Side-chain changes in a minibinder against a DUF1810 domain-containing protein

The target is a DUF1810 domain-containing protein.

Target sequence: MVSTSDPFDLQRFVDAQDPVYDTVIAELRAGRKRTHWIWFIFPQLRGLGRSPTAQHYGIASREEAVAYLAHDVLGPRLRECTRLVLAIEGRSIGEAFGSPDDLKLRSSMTLFARCADDNADFLAVLDKFYGGEPDPATVSRL

Starting binder sequence: GERLKRQLREKSEEFMRVWARRDGLTEQEVQETLSFFEDQLGGNNRRALLRYFERDRRMARQEQAENPGAPAESRRLIRRIIEVLEEMIALLRQ

All structures and effects on binding here are computational predictions, not measurements.

Candidate 1 makes the change L25D in a loop of the starting binder, our first reference. Note that L25D is expected to weaken the complex greatly. The leucine lies against target R50 and S51, while the aspartate variant cannot be placed on the target with any confidence. An acid near an arginine may look attractive, but my inference is that this spot needs leucine's nonpolar bulk. L25 stays.

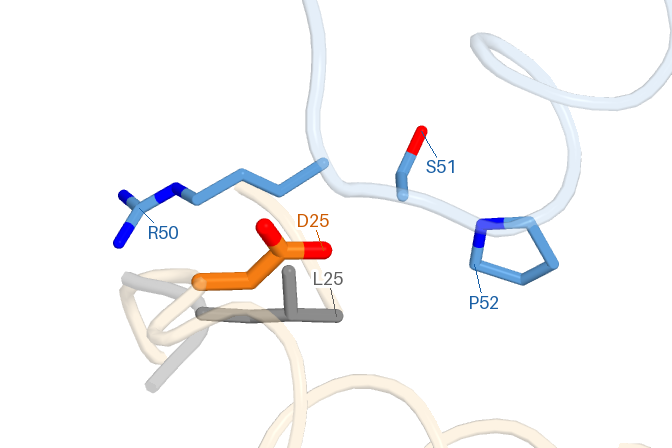
L25D is overlaid on the earlier design's pose, with the old side chain in gray, the new one in orange and target R50, S51 and P52 in blue. The close-ups each come from a single predicted structure, whose polar contacts are dashed; the description keeps to bonds found in a majority of the models.

Candidate 2 combines S35G and D39Q in helix 2. I'd call the pair a predicted winner for binding. Glycine gives up most of the serine's contact with target H36, but Q39 rests against that histidine and hydrogen-bonds to its backbone, where D39 only grazed it. Glutamine is longer than aspartate and can donate a hydrogen bond, which may explain the gain, though neither change is tested alone. Both enter the reference.

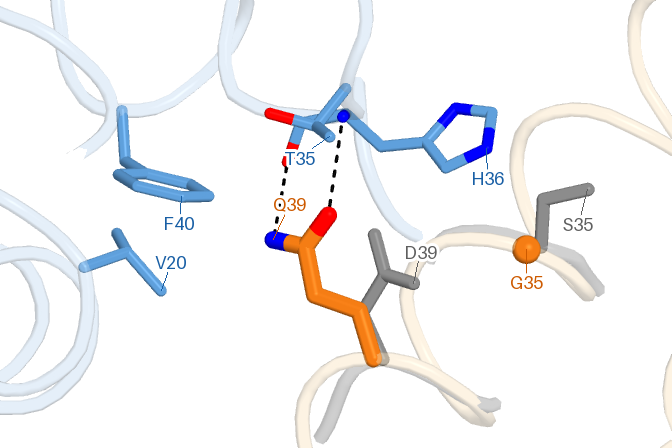
S35G and D39Q are shown with target V20, T35, H36 and F40.

Candidate 3 puts D23Y at the end of helix 1, and this variant is predicted to bind more strongly. D23 has little contact with target R50 in the reference, whereas Y23 hydrogen-bonds to it through the binder's backbone. Binder R51 also picks up target R12. Neither contact uses the tyrosine ring, so the benefit may be indirect. Y23 is carried forward.

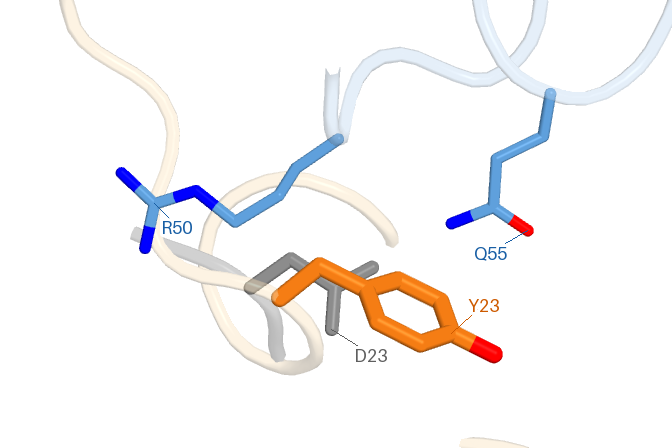
D23Y is shown with target R50 and Q55.

Candidate 4 is G43I, at the end of helix 2. The computed binding verdict: improved. Glycine has no lasting target contact, and isoleucine just reaches target P19 and V20. A little nonpolar cover for those residues may help, but the contacts explain the gain poorly, since the hydrogen bonds from binder Y23 to target R50 and from binder D56 to target H56 disappear. I43 joins the reference.

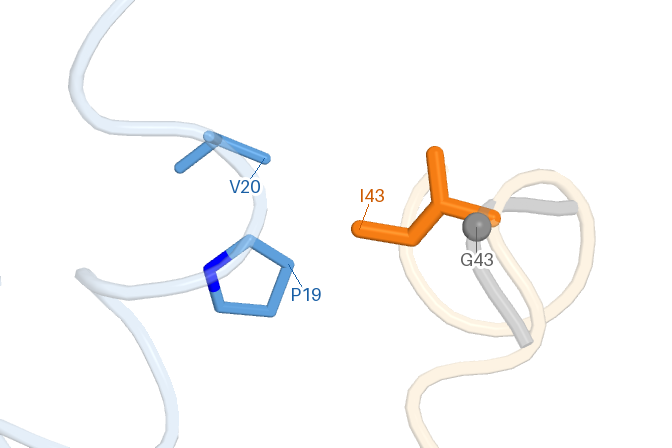
G43I is shown with target P19 and V20.

Candidate 5 pairs Y23I with E29K in helix 2. Together they are expected to weaken the complex. I23 leans on target R50 and makes a backbone hydrogen bond to it, more than Y23 does here. However, E29's salt bridge to that arginine is gone, K29 sits near the positive target K104, and binder W19 loses its hold on target R50, S51 and Q55. I suspect the charge reversal, though it isn't isolated. Neither change is kept.

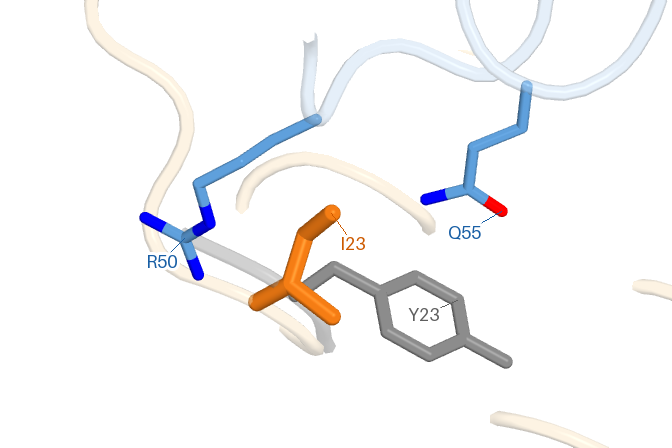
Y23I is shown with target R50 and Q55.

Candidate 6 is M59F in helix 3, which I'd call neutral for predicted binding. The ring reaches target Q55, where the methionine has no consistent contact, and binder R55 gains a hydrogen bond to target H56. Meanwhile binder W19 lets go of target Q55, so the gains and the loss may cancel. The reference keeps M59.

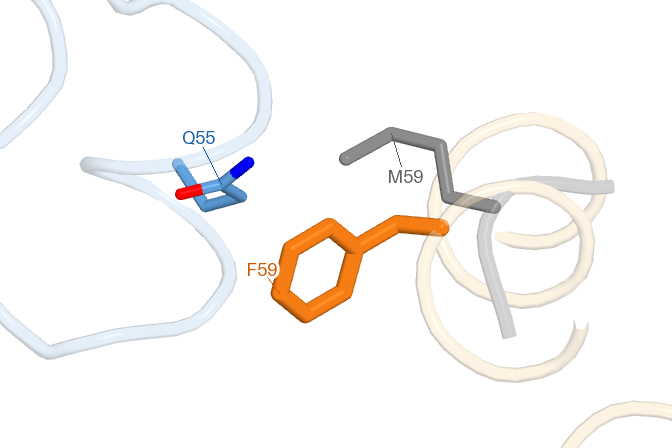
M59F is shown with target Q55.

Candidate 7 combines F15L in helix 1 with Y52F in helix 3. This variant is predicted to bind far less strongly. F15 sits against target P52, and leucine fails to hold that contact. Binder F52 keeps the tyrosine's packing with target P52, T53, H56 and Y57 but, lacking the hydroxyl, loses the hydrogen bonds to P52 and T53. Binder W19 also slips off target S51 and Q55. Either change could be responsible, and both are dropped.

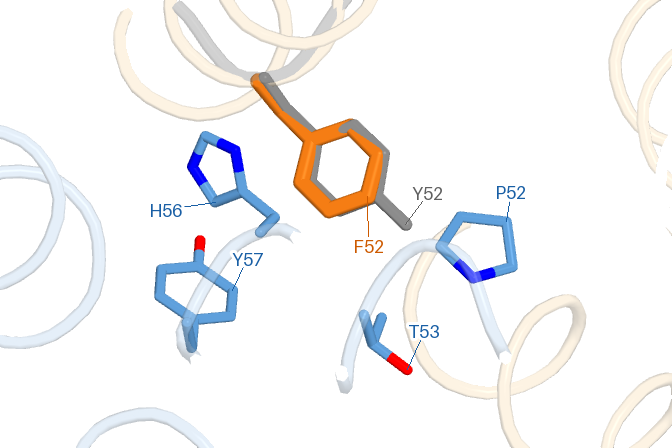
Y52F is shown with target P52, T53, H56 and Y57.

Candidate 8 is N45L, in the loop between helices 2 and 3. The computed binding verdict: much worse. N45 hydrogen-bonds to the backbone of target D15, while leucine settles against target P19. Binder R47 and A48 lose target D15, and binder R51 loses target R12, although binder D56 regains its bond to target H56. A hydrophobic residue here may pull the start of helix 3 out of position. N45 stays.

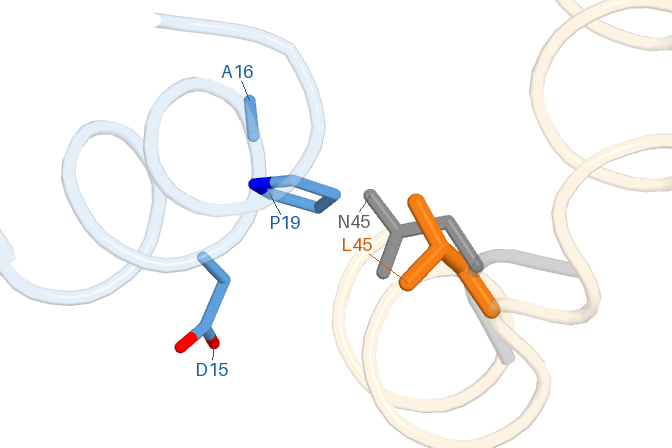
N45L is shown with target D15, A16 and P19.

Candidate 9 is D56L in helix 3. Note that this change is expected to strengthen the complex. The aspartate only brushes target P52 and H56, whereas leucine fits against both rings. Replacing a poorly paired charge with nonpolar surface plausibly outweighs the lost hydrogen bond from binder Y52 to the backbone of target P52. L56 goes into the reference.

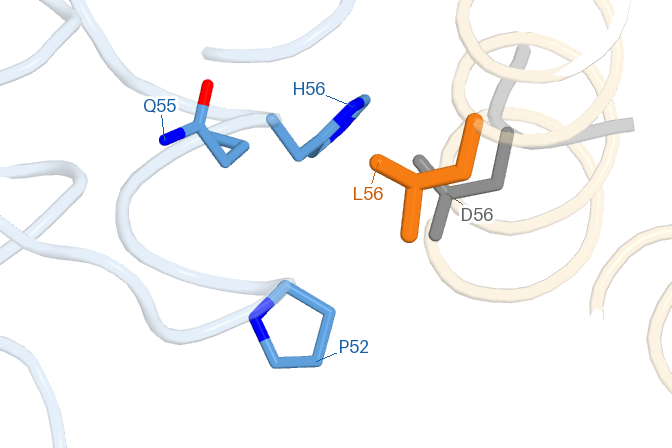
D56L is shown with target P52, Q55 and H56.

Candidate 10 is N45D, and I'd call it neutral for modelled binding. Aspartate's side chain cannot donate the hydrogen bond to the backbone of target D15 and finds no stable partner, while binder R47 also comes off that target residue. So the bond looks dispensable, which suggests that N45L suffers from the leucine itself, perhaps because the loop prefers a small polar residue. The reference is unchanged.

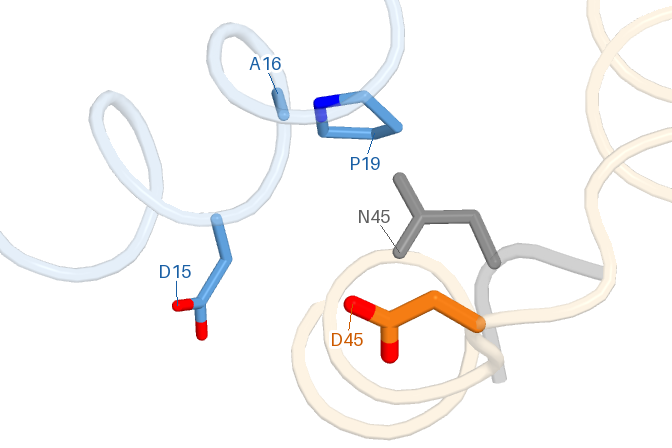
N45D is shown with target D15, A16 and P19.

Candidate 11 pairs E32Y in helix 2 with R55S in helix 3. The variant is predicted to bind about as strongly. Both original residues have mixed surroundings: E32 forms a salt bridge with target K104 but sits near target D101, and R55 pairs with target D9 but sits near target R12 and R46. Y32 lies against target H36 and W39 and hydrogen-bonds to target D101, while S55 hydrogen-bonds to target H56. Shedding attraction and repulsion together may come out even. Neither change is adopted.

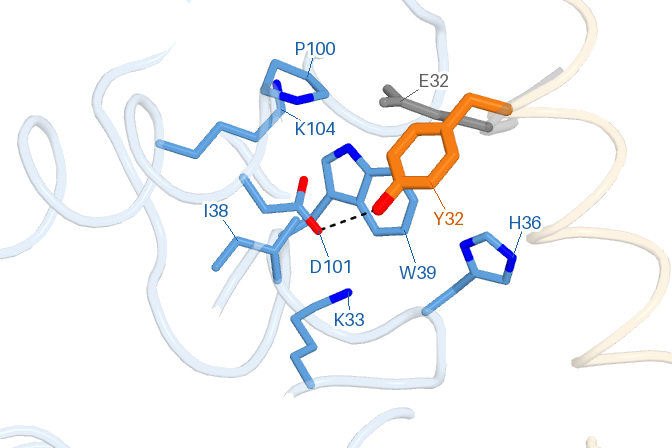
E32Y is shown with nearby target residues, including H36, W39, P100, D101 and K104.

Candidate 12 is M16R in helix 1. The computed binding verdict: steady. Arginine loses the methionine's contact with target P52, and binder Y52 loses target Y57. In possible compensation, binder Q28 reaches target P100, and binder E29 recovers a salt bridge to target R50 that the current reference lacks. M16 is retained, but its contact appears optional.

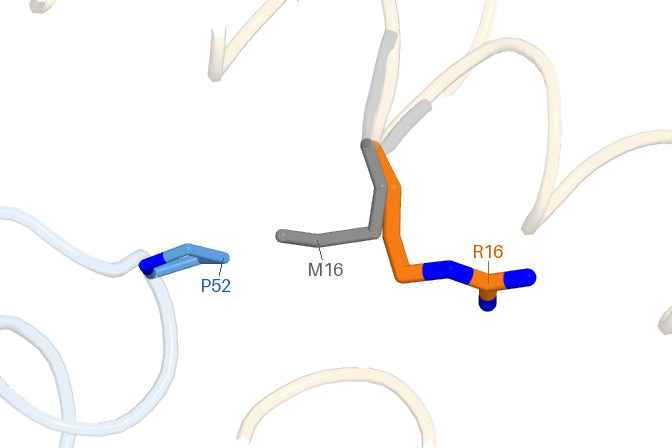
M16R is shown with target P52.

Candidate 13 is F36M in helix 2, which is expected to leave the complex about as stable. The phenylalanine sits among target W39, F40, T53 and Y57. Methionine keeps target W39 and T53 and trades the others for target H36. A flexible hydrophobic side chain seems able to stand in for the ring on this largely aromatic patch. F36 stays.

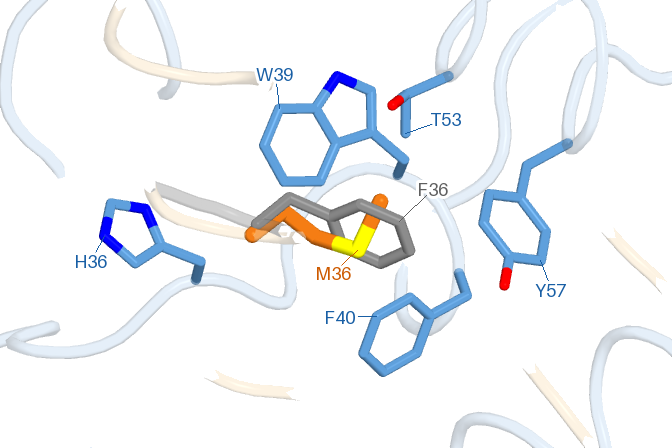
F36M is shown with target H36, W39, F40, T53 and Y57.

Candidate 14 is G24W, in the loop after helix 1. I'd call it neutral for predicted binding. Tryptophan, like glycine, only skims target R50, so its extra surface apparently goes unused. Elsewhere, binder M59 loses a contact it makes with target Q55 in the current reference. The change is not kept.

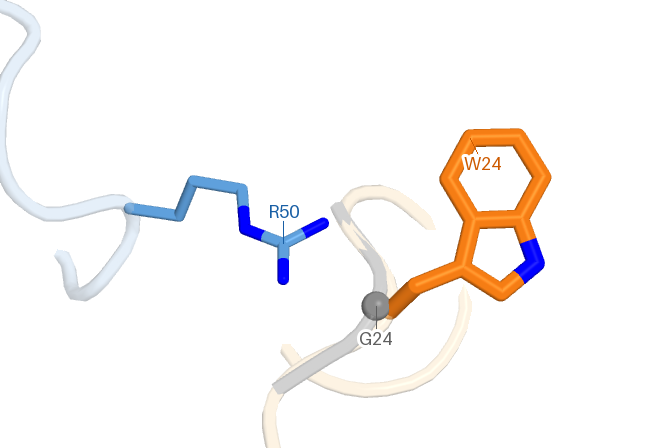
G24W is shown with target R50.

Candidate 15 is Y52L, and the variant is predicted to bind about as strongly. Tyrosine touches target P52, T53, H56 and Y57 and hydrogen-bonds to T53, while leucine keeps only H56. Binder W19, R55 and L56 shed contacts too, so the contacts don't explain the tolerance. The result casts suspicion on F15L in candidate 7, although both the reference and the replacement at position 52 differ. Y52 remains.

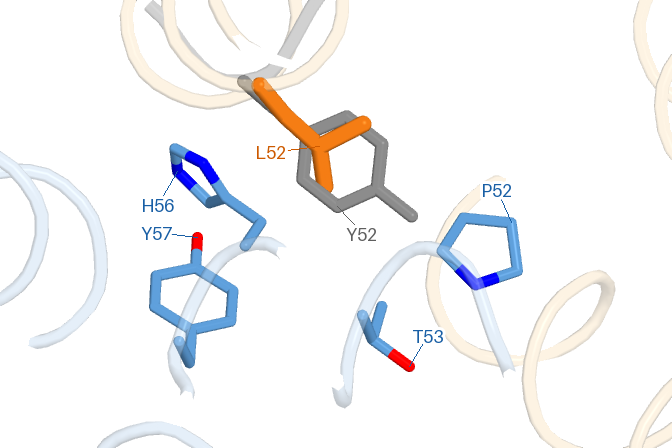
Y52L is shown with target P52, T53, H56 and Y57.

Candidate 16 combines F15I and W19L in helix 1. The computed binding verdict: worsened. I15 loses target P52. W19 hydrogen-bonds to the backbone of target R50 and covers target S51, P52 and Q55, whereas L19 scarcely reaches the proline. Binder L25 and E29 gain contacts nearby, apparently too little to compensate. Aromatic rings often stack well on proline, which may be what the smaller side chains miss, but their effects can't be separated. Both changes are dropped.

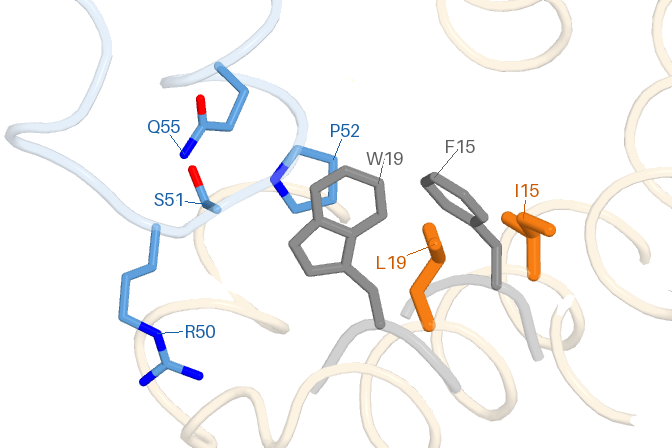
F15I and W19L are shown with target R50, S51, P52 and Q55.

Candidate 17 is Q64E in helix 3. Note that this is expected to leave the complex essentially unchanged. Neither residue makes a persistent target contact, so the added charge presumably sits too far away to matter. The reference keeps Q64.

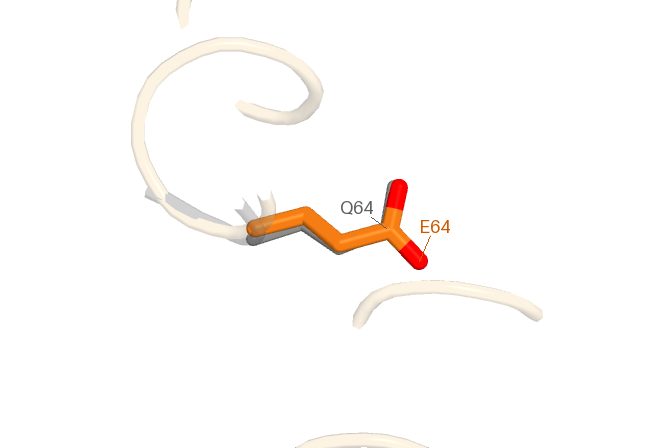
Q64E is shown with no target residue near enough to draw.

Candidate 18 pairs Q40I with I43M in helix 2, and I'd call it a predicted loser for binding. Q40's faint contact with target F40 disappears, while M43 rests more fully on target V20 but no longer grazes target P19. Binder F36 gains target H36, and binder R47 loses target D15. These small shifts neither explain the decline nor single out either change. The reference stands.

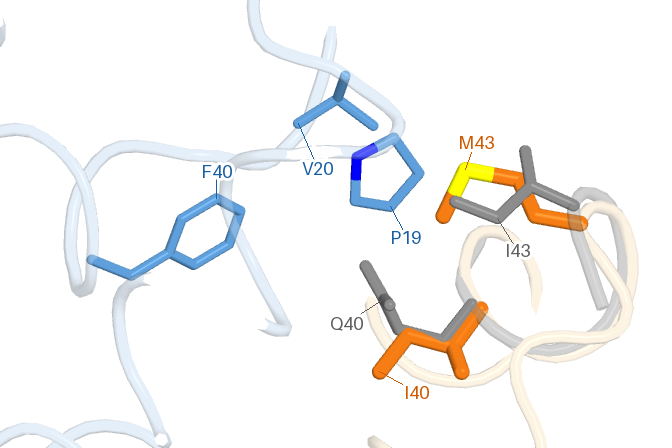
Q40I and I43M are shown with target P19, V20 and F40.

The best design overall is candidate 9, which carries D23Y, S35G, D39Q, G43I and D56L. It is predicted to bind far better than the start, and its interface is modelled with confidence.

Final binder sequence: GERLKRQLREKSEEFMRVWARRYGLTEQEVQETLGFFEQQLGINNRRALLRYFERLRRMARQEQAENPGAPAESRRLIRRIIEVLEEMIALLRQ

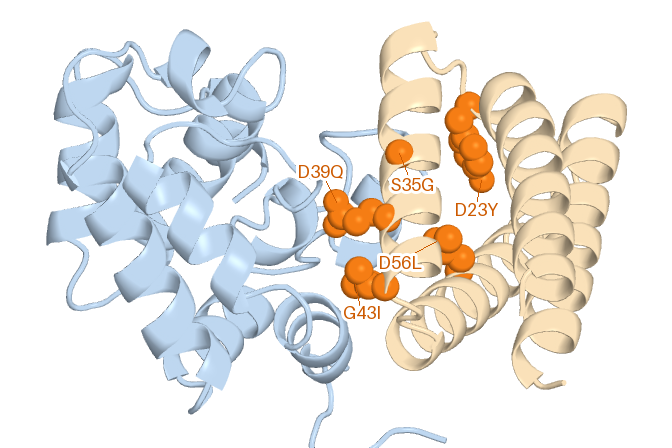
The whole final complex is shown with the target in pale blue, the binder in pale orange and the side chains that differ from the start as orange spheres.

For this target, the predictions favor nonpolar cover over its stretch from R50 to H56. That means leucine at binder positions 25 and 56, where aspartate does worse, and aromatic rings at 15 and 19, though those are only tested in paired changes. They also favor tyrosine at 23, isoleucine at 43 near target P19 and V20, and glutamine at 39, together with glycine at 35, beside target H36. Position 45 does best with a small polar residue, either asparagine or aspartate.

A residue with many contacts can still be replaceable: binder position 36 accepts methionine, 52 accepts leucine, and 32 and 55 tolerate losing their charges together. Extra aromatic bulk at 24 or 59 brings no predicted gain. Above all, the predictions argue against aspartate at 25, leucine at 45 and the F15L/Y52F pair, and less strongly against F15I/W19L, Q40I/I43M and Y23I/E29K, which puts a positive charge beside target K104.